Biochemist: A helical tyrosine on our target, a post-transcriptional regulator from Bacillota, has side chains from a 75-residue minibinder gathered around it.

The target sequence is: MTKEEIWEMTLPRYLRNDIEAYVKGVEENSSLLDCLWGEVYGSINSALYSYVISDEQARFLRKKYLGINLEDDEHVD

The starting binder is: DLAKEFIRDFKIVGKRLLNSKKRSGGDPEVIKRALEVLGSHYENFKKIGKDRLSKEEIEEVTDVYLEVVEKILSN

In silico complex, binder last:
Amino acid sequence: MTKEEIWEMTLPRYLRNDIEAYVKGVEENSSLLDCLWGEVYGSINSALYSYVISDEQARFLRKKYLGINLEDDEHVD
Amino acid sequence: DLAKEFIRDFKIVGKRLLNSKKRSGGDPEVIKRALEVLGSHYENFKKIGKDRLSKEEIEEVTDVYLEVVEKILSN
């Protein structure tokens, strides 16, 4: 397993569940993909604001799973 | 500023959900799911913010949430 896969196993269950659902939705070309996307985005933020993950880790997950690049790179608060 | 970050997040998620509604042609299933996603995010916001934000900040974020809800529900 990669280093990224190992630390992703330490994520809260709610976040892992939402990621898995989104990944499955992508594979199945789900008509609800944007809703599943929103679930992941919200769960990443919940973990970030609860101090479960760092800003760097949240940015990594957004880029890897949600394809967010420019907003994260250039407009970090 | 936690309140500003939540506002940004609701706008980002809101824009995504509105695009989904438009692409679906207003499909009730998509609208229902979009509202559930937004509502879940709002409930998480309330849990995280209740001990960390002022009443005024909570109201500000709530106003943004309700604005997005209104847009999703509008024709």

How do they meet?

Structural biologist: That tyrosine is target Y49, surrounded by binder L2, E5, F6, D9 and I48, with binder R52 hydrogen bonding to its backbone. The binder's first two helices extend across the site to target C35 and D34. All structures and binding changes here are computed predictions, unconfirmed by measurement.

Biochemist: Would the binder mutations F6R, R8I and R23E be worth keeping together?

Structural biologist: No, predicted binding declines. R6 still meets target Y49 and adds a hydrogen bond, but binder E5 and D9 lose contact with that ring. I8 gives up only marginal contacts, while E23 replaces a salt bridge to target D34 with a like charge. Either end of the site could be responsible.

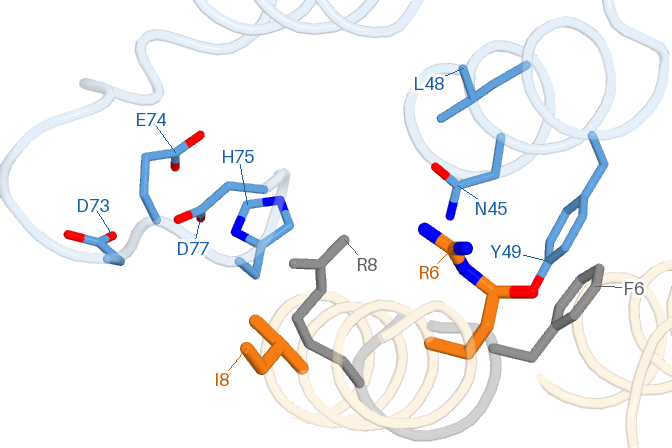
F6R and R8I near target N45, Y49 and H75, with old side chains gray, new ones orange and target residues blue. These views use one predicted model apiece and draw its polar contacts as dashes; the text goes by what most predictions agree on, which may be fewer bonds.

Biochemist: Would the R16P mutant bind less well than the starting design?

Structural biologist: Yes, it is predicted to. Proline still rests against target D34 and W37, without arginine's salt bridge to D34. I suspect the main cost is to helix 1, since proline cannot donate a backbone hydrogen bond.

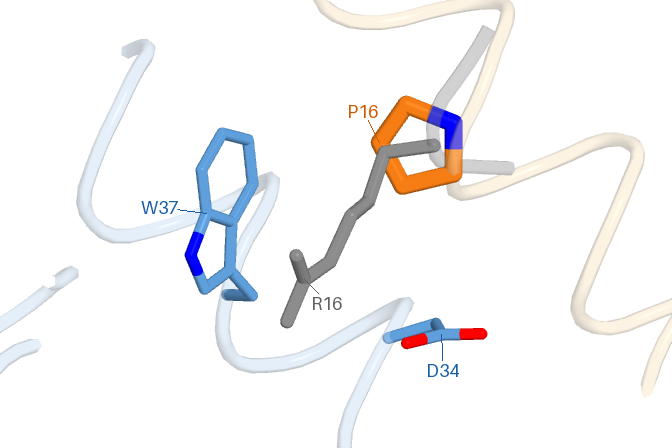
R16P beside target D34 and W37.

Biochemist: How does I48Q alter recognition of the target?

Structural biologist: Predicted recognition is essentially unchanged, so I48 stays. On helix 2, glutamine keeps isoleucine's contact with target Y49 but loses target S46. Binder E5 and D9 stop packing against Y49, while binder H41 picks up target Y41, perhaps compensating.

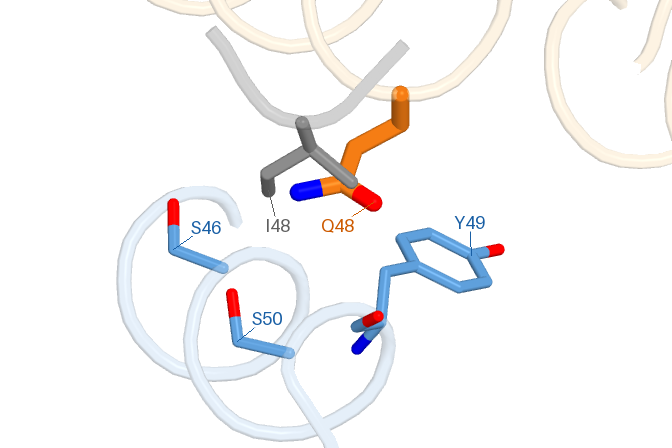
I48Q with target S46, Y49 and S50.

Biochemist: With D9I, V37Y and R52L, does the binder still hold on as well?

Structural biologist: No, its predicted hold is far weaker. This mutant cannot be placed reliably, so I can reason only from the old contacts. D9 hydrogen bonds to target Y41, N45 and Y49, and R52 to target Y49 and Y51, which hydrocarbon side chains cannot do. V37 lies against target C35, G38 and E39, where tyrosine may be too large.

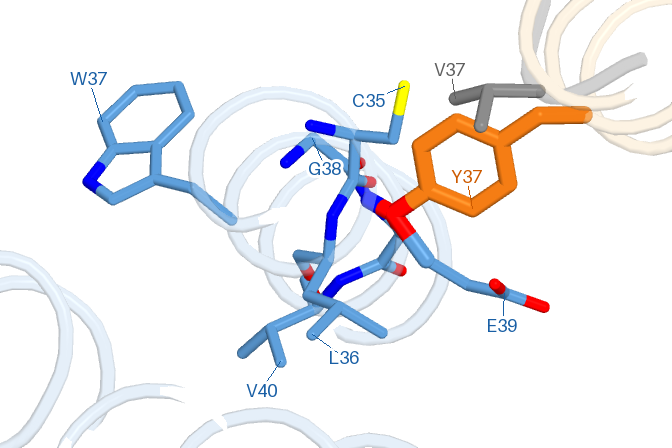
V37Y with target C35, G38 and E39.

Biochemist: If E5K were adopted, would it be worth keeping?

Structural biologist: Yes, predicted binding improves greatly, and this becomes the working design. Lysine on helix 1 leans on target Y49 just as glutamate does. Binder V13 gains target G38, while a few contacts go, including binder D9's hydrogen bond to target Y41. That hardly explains the gain. My inference is that a positive charge better suits the target's nearby acidic tail.

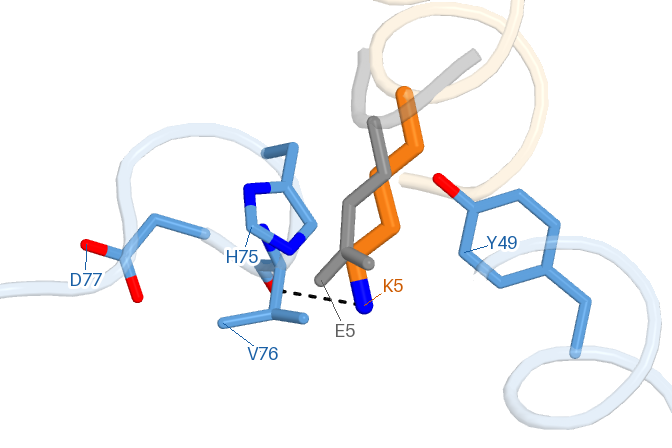
E5K near target Y49, H75, V76 and D77.

Biochemist: Would F6V with A34Y bind less well than that working design?

Structural biologist: Yes, computed binding is weaker. V6 still touches target Y49, and Y34 on helix 2 firms up alanine's faint contact with target C35. However, binder R33 loses C35, and binder V13 loses target G38. A smaller surface at position 6 or crowding at 34 could be the cause.

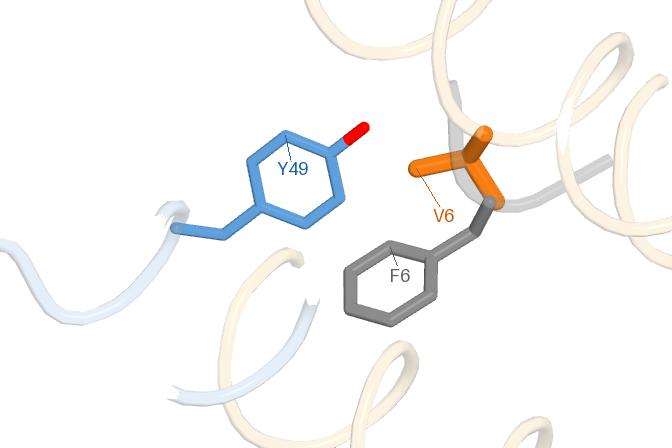
F6V beside target Y49.

Biochemist: What does R52D do to recognition?

Structural biologist: It worsens sharply in the prediction. From a binder loop, arginine hydrogen bonds to the backbone of target Y49 and to target Y51, and also lies against Y51. Aspartate makes no lasting contact. It is probably too short, and its charge is ill suited to an acidic target.

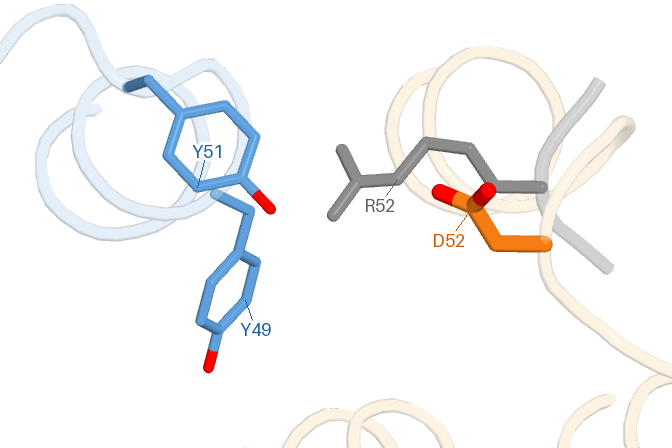
R52D with target Y49 and Y51.

Biochemist: Does a mutant with D1S, I12V and V68N hold on as well as before?

Structural biologist: Yes, and it is predicted to do better, so all three enter the working design. V12 keeps isoleucine's contacts with target W37 and Y41. S1 now grazes target D77, and position 68 on helix 3 remains off the interface. Binder R33 gains a salt bridge to target E39, though binder R8 loses target H75. Removing a negative charge near the tail may help, but no mutation is isolated.

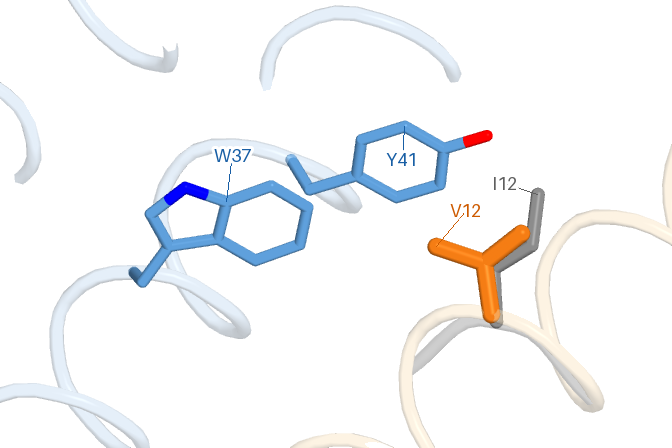
I12V against target W37 and Y41.

Biochemist: Are I7K and V12T worth adopting?

Structural biologist: Not especially; predicted binding barely changes, and neither is kept. Position 7 has no lasting target contact either way. Threonine, similar to valine in shape but more polar, retains target Y41 and lets go of W37, apparently at little cost.

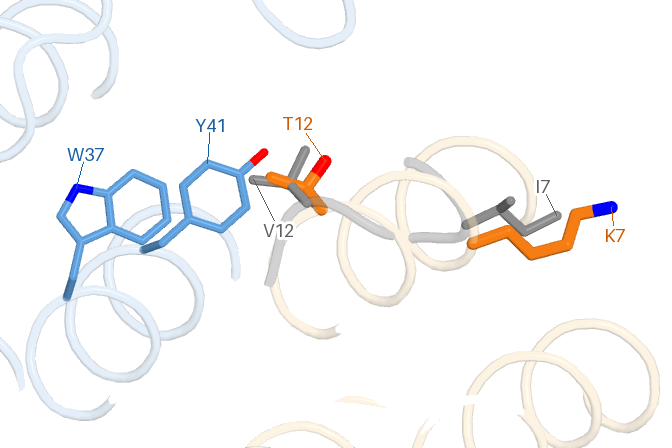
V12T and I7K, with target W37 and Y41.

Biochemist: Would F6H, R8Q and R52V together weaken binding?

Structural biologist: Yes, by a large predicted margin. H6 stays against target Y49, and Q8 settles on target H75, where R8 only brushes target D72. V52 loses all of arginine's contacts with target Y49 and Y51. That resembles R52D, though the other mutations may contribute.

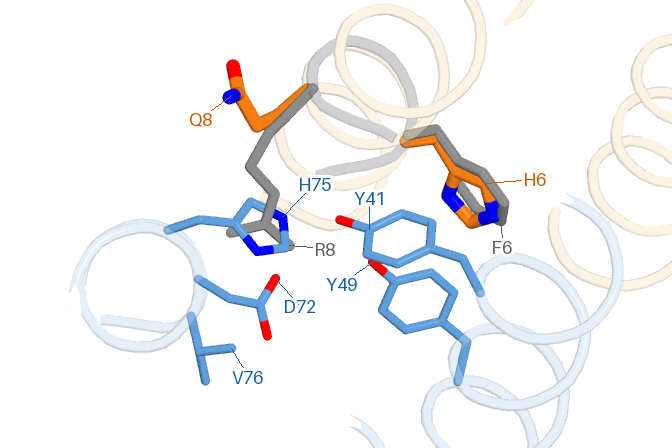
R8Q and F6H near target Y49, D72 and H75.

Biochemist: How do V13A and H41Q affect recognition?

Structural biologist: Modelled recognition worsens. V13 on helix 1 covers target G38 and Y41, whereas alanine scarcely reaches Y41. On helix 2, Q41 preserves histidine's hydrogen bond to the target G38 backbone and its contact with G42, but loses E39. Thinner packing over this stretch is a plausible cause.

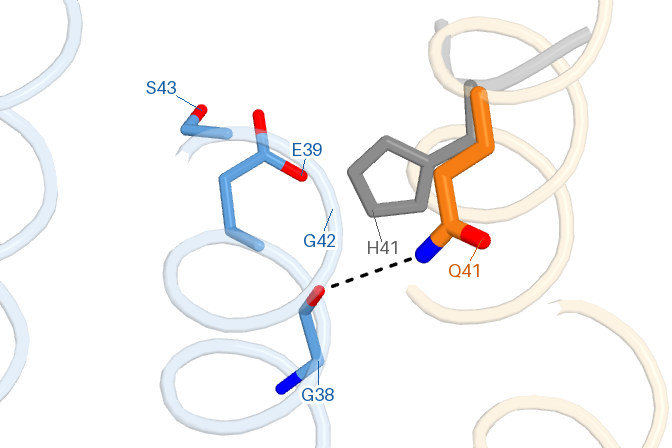
H41Q beside target G38, E39 and G42.

Biochemist: Does the R16V mutant keep its hold on the target?

Structural biologist: Yes, about as well in the prediction, and R16 stays. Valine touches target D34 and W37 without the salt bridge, so that bridge seems dispensable here. This supports blaming the backbone for the R16P result.

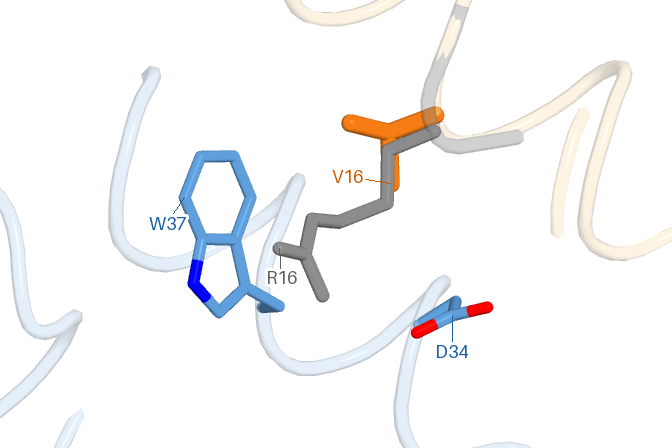
R16V beside target D34 and W37.

Biochemist: Would L2A, K5Y and E29Y be worth taking forward?

Structural biologist: No, predicted binding falls steeply. L2 and K5 both rest on target Y49; alanine loses it and tyrosine only skims it. Binder R52 also loses its hydrogen bond to target Y51. Y29 makes fuller contact with target L32 than glutamate does, but that apparently cannot offset the losses around Y49.

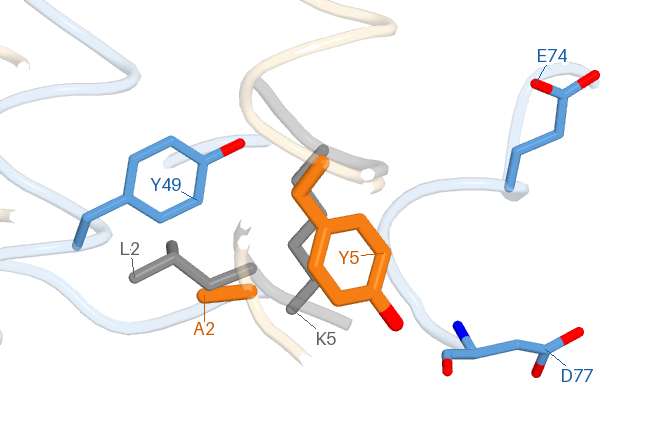
K5Y and L2A near target Y49, E74 and D77.

Biochemist: Would R16F, V30I and H41G bind less well than the working design?

Structural biologist: Yes, that is the prediction. F16 keeps target D34 and W37, minus the salt bridge, and I30 meets target L32 as valine does. G41 loses histidine's contacts with target G38, E39 and G42, and may loosen helix 2. Since R16V is tolerated, I suspect the glycine, though it is not tested alone.

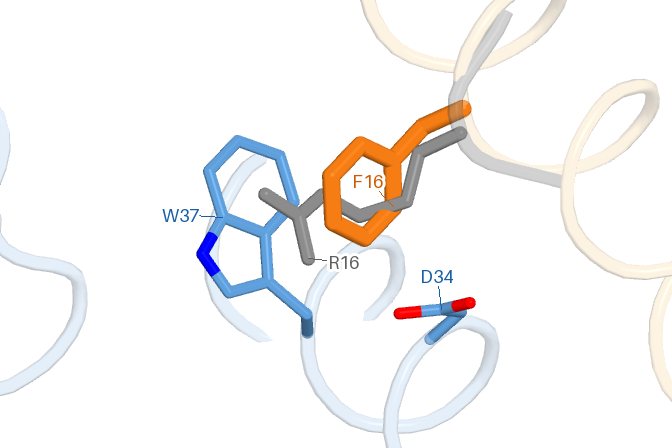
R16F beside target D34 and W37.

Biochemist: How does recognition respond to V12Y, S20H and V37H?

Structural biologist: It is predicted to be far worse, and no trustworthy arrangement of the complex emerges. In the working design, V12 meets target W37 and Y41, S20 meets target D34, and V37 meets target C35, G38 and E39. Each becomes a larger ring, so crowding is a reasonable guess.

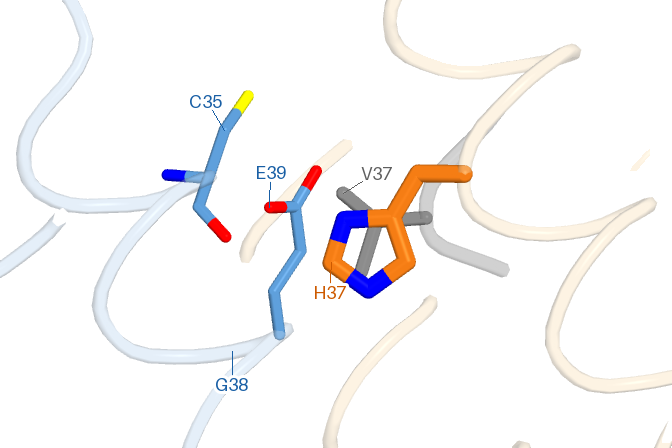
V37H with target C35, G38 and E39.

Biochemist: Does the F6Y mutant still hold on as well?

Structural biologist: Yes, its expected hold is about the same, and F6 stays. Either ring lies against target Y49, and the added hydroxyl finds no new partner on the target.

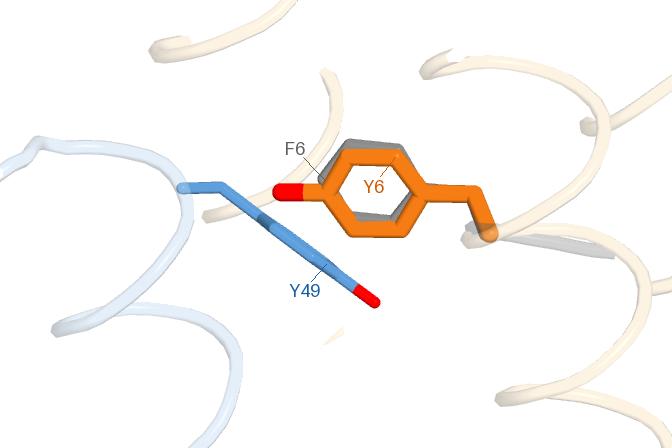
F6Y beside target Y49.

Biochemist: If R52N were adopted, would binding benefit?

Structural biologist: No, predicted binding declines. Asparagine loses target Y49 and Y51, and packing slips elsewhere, including binder I48 against target S46. Even a neutral polar residue falls short, suggesting that arginine's reach matters, perhaps along with its charge.

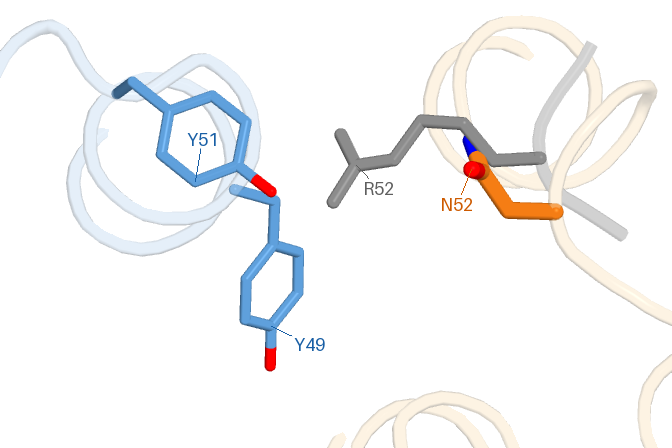
R52N with target Y49 and Y51.

Biochemist: Would A34S with F45L bind less well?

Structural biologist: No, it is predicted to bind better, and both helix 2 mutations are kept. L45 reaches target Y49, whereas F45 has no lasting target contact. S34, like alanine, only grazes target C35. Binder K5 gains a backbone hydrogen bond to Y49, while binder H41 loses its bond to target G38 and its contact with E39. Closer enclosure of Y49 may explain the gain, though the mutations are not separated.

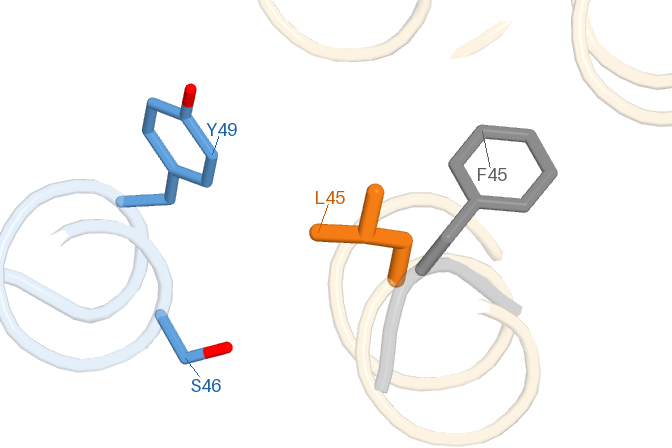
F45L near target S46 and Y49.

Biochemist: Which design comes out best overall?

Structural biologist: The one carrying D1S, E5K, I12V, A34S, F45L and V68N. Its interface is modelled with confidence, and it is predicted to bind far better than the start.

Its sequence is: SLAKKFIRDFKVVGKRLLNSKKRSGGDPEVIKRSLEVLGSHYENLKKIGKDRLSKEEIEEVTDVYLENVEKILSN

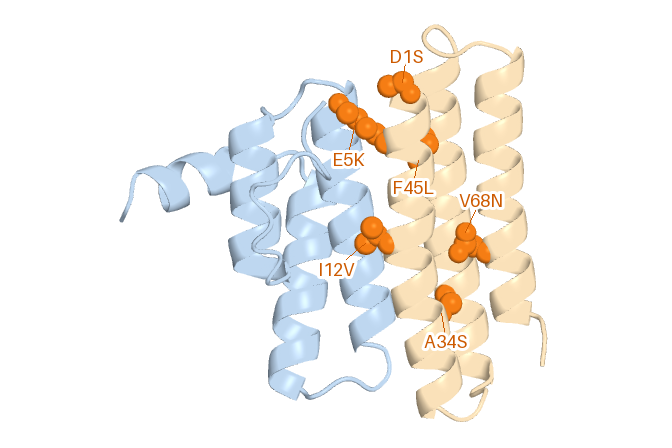
The final complex, with the target pale blue, the binder pale orange and side chains that differ from the start as orange spheres.

Biochemist: So what does this target want from a binder?

Structural biologist: The predictions favor surrounding target Y49 with hydrophobic side chains, here binder L2, F6, L45 and I48, although tyrosine at 6 and glutamine at 48 are tolerated. Binder D9 adds hydrogen bonds to target N45 and Y49. The clearest preferences, supported by single mutations, are lysine over glutamate at binder position 5 and arginine at 52.

Across the middle, they favor compact side chains at binder 12, 13 and 37 and histidine at 41, though that evidence comes from combined mutations. Binder 16 covers target D34 and W37 but need not be charged. They argue against acidic residues at binder 5, 52 and probably 23, proline within helix 1 and, more tentatively, trimming binder 2, 13 or 41 or putting a bulky ring at 37.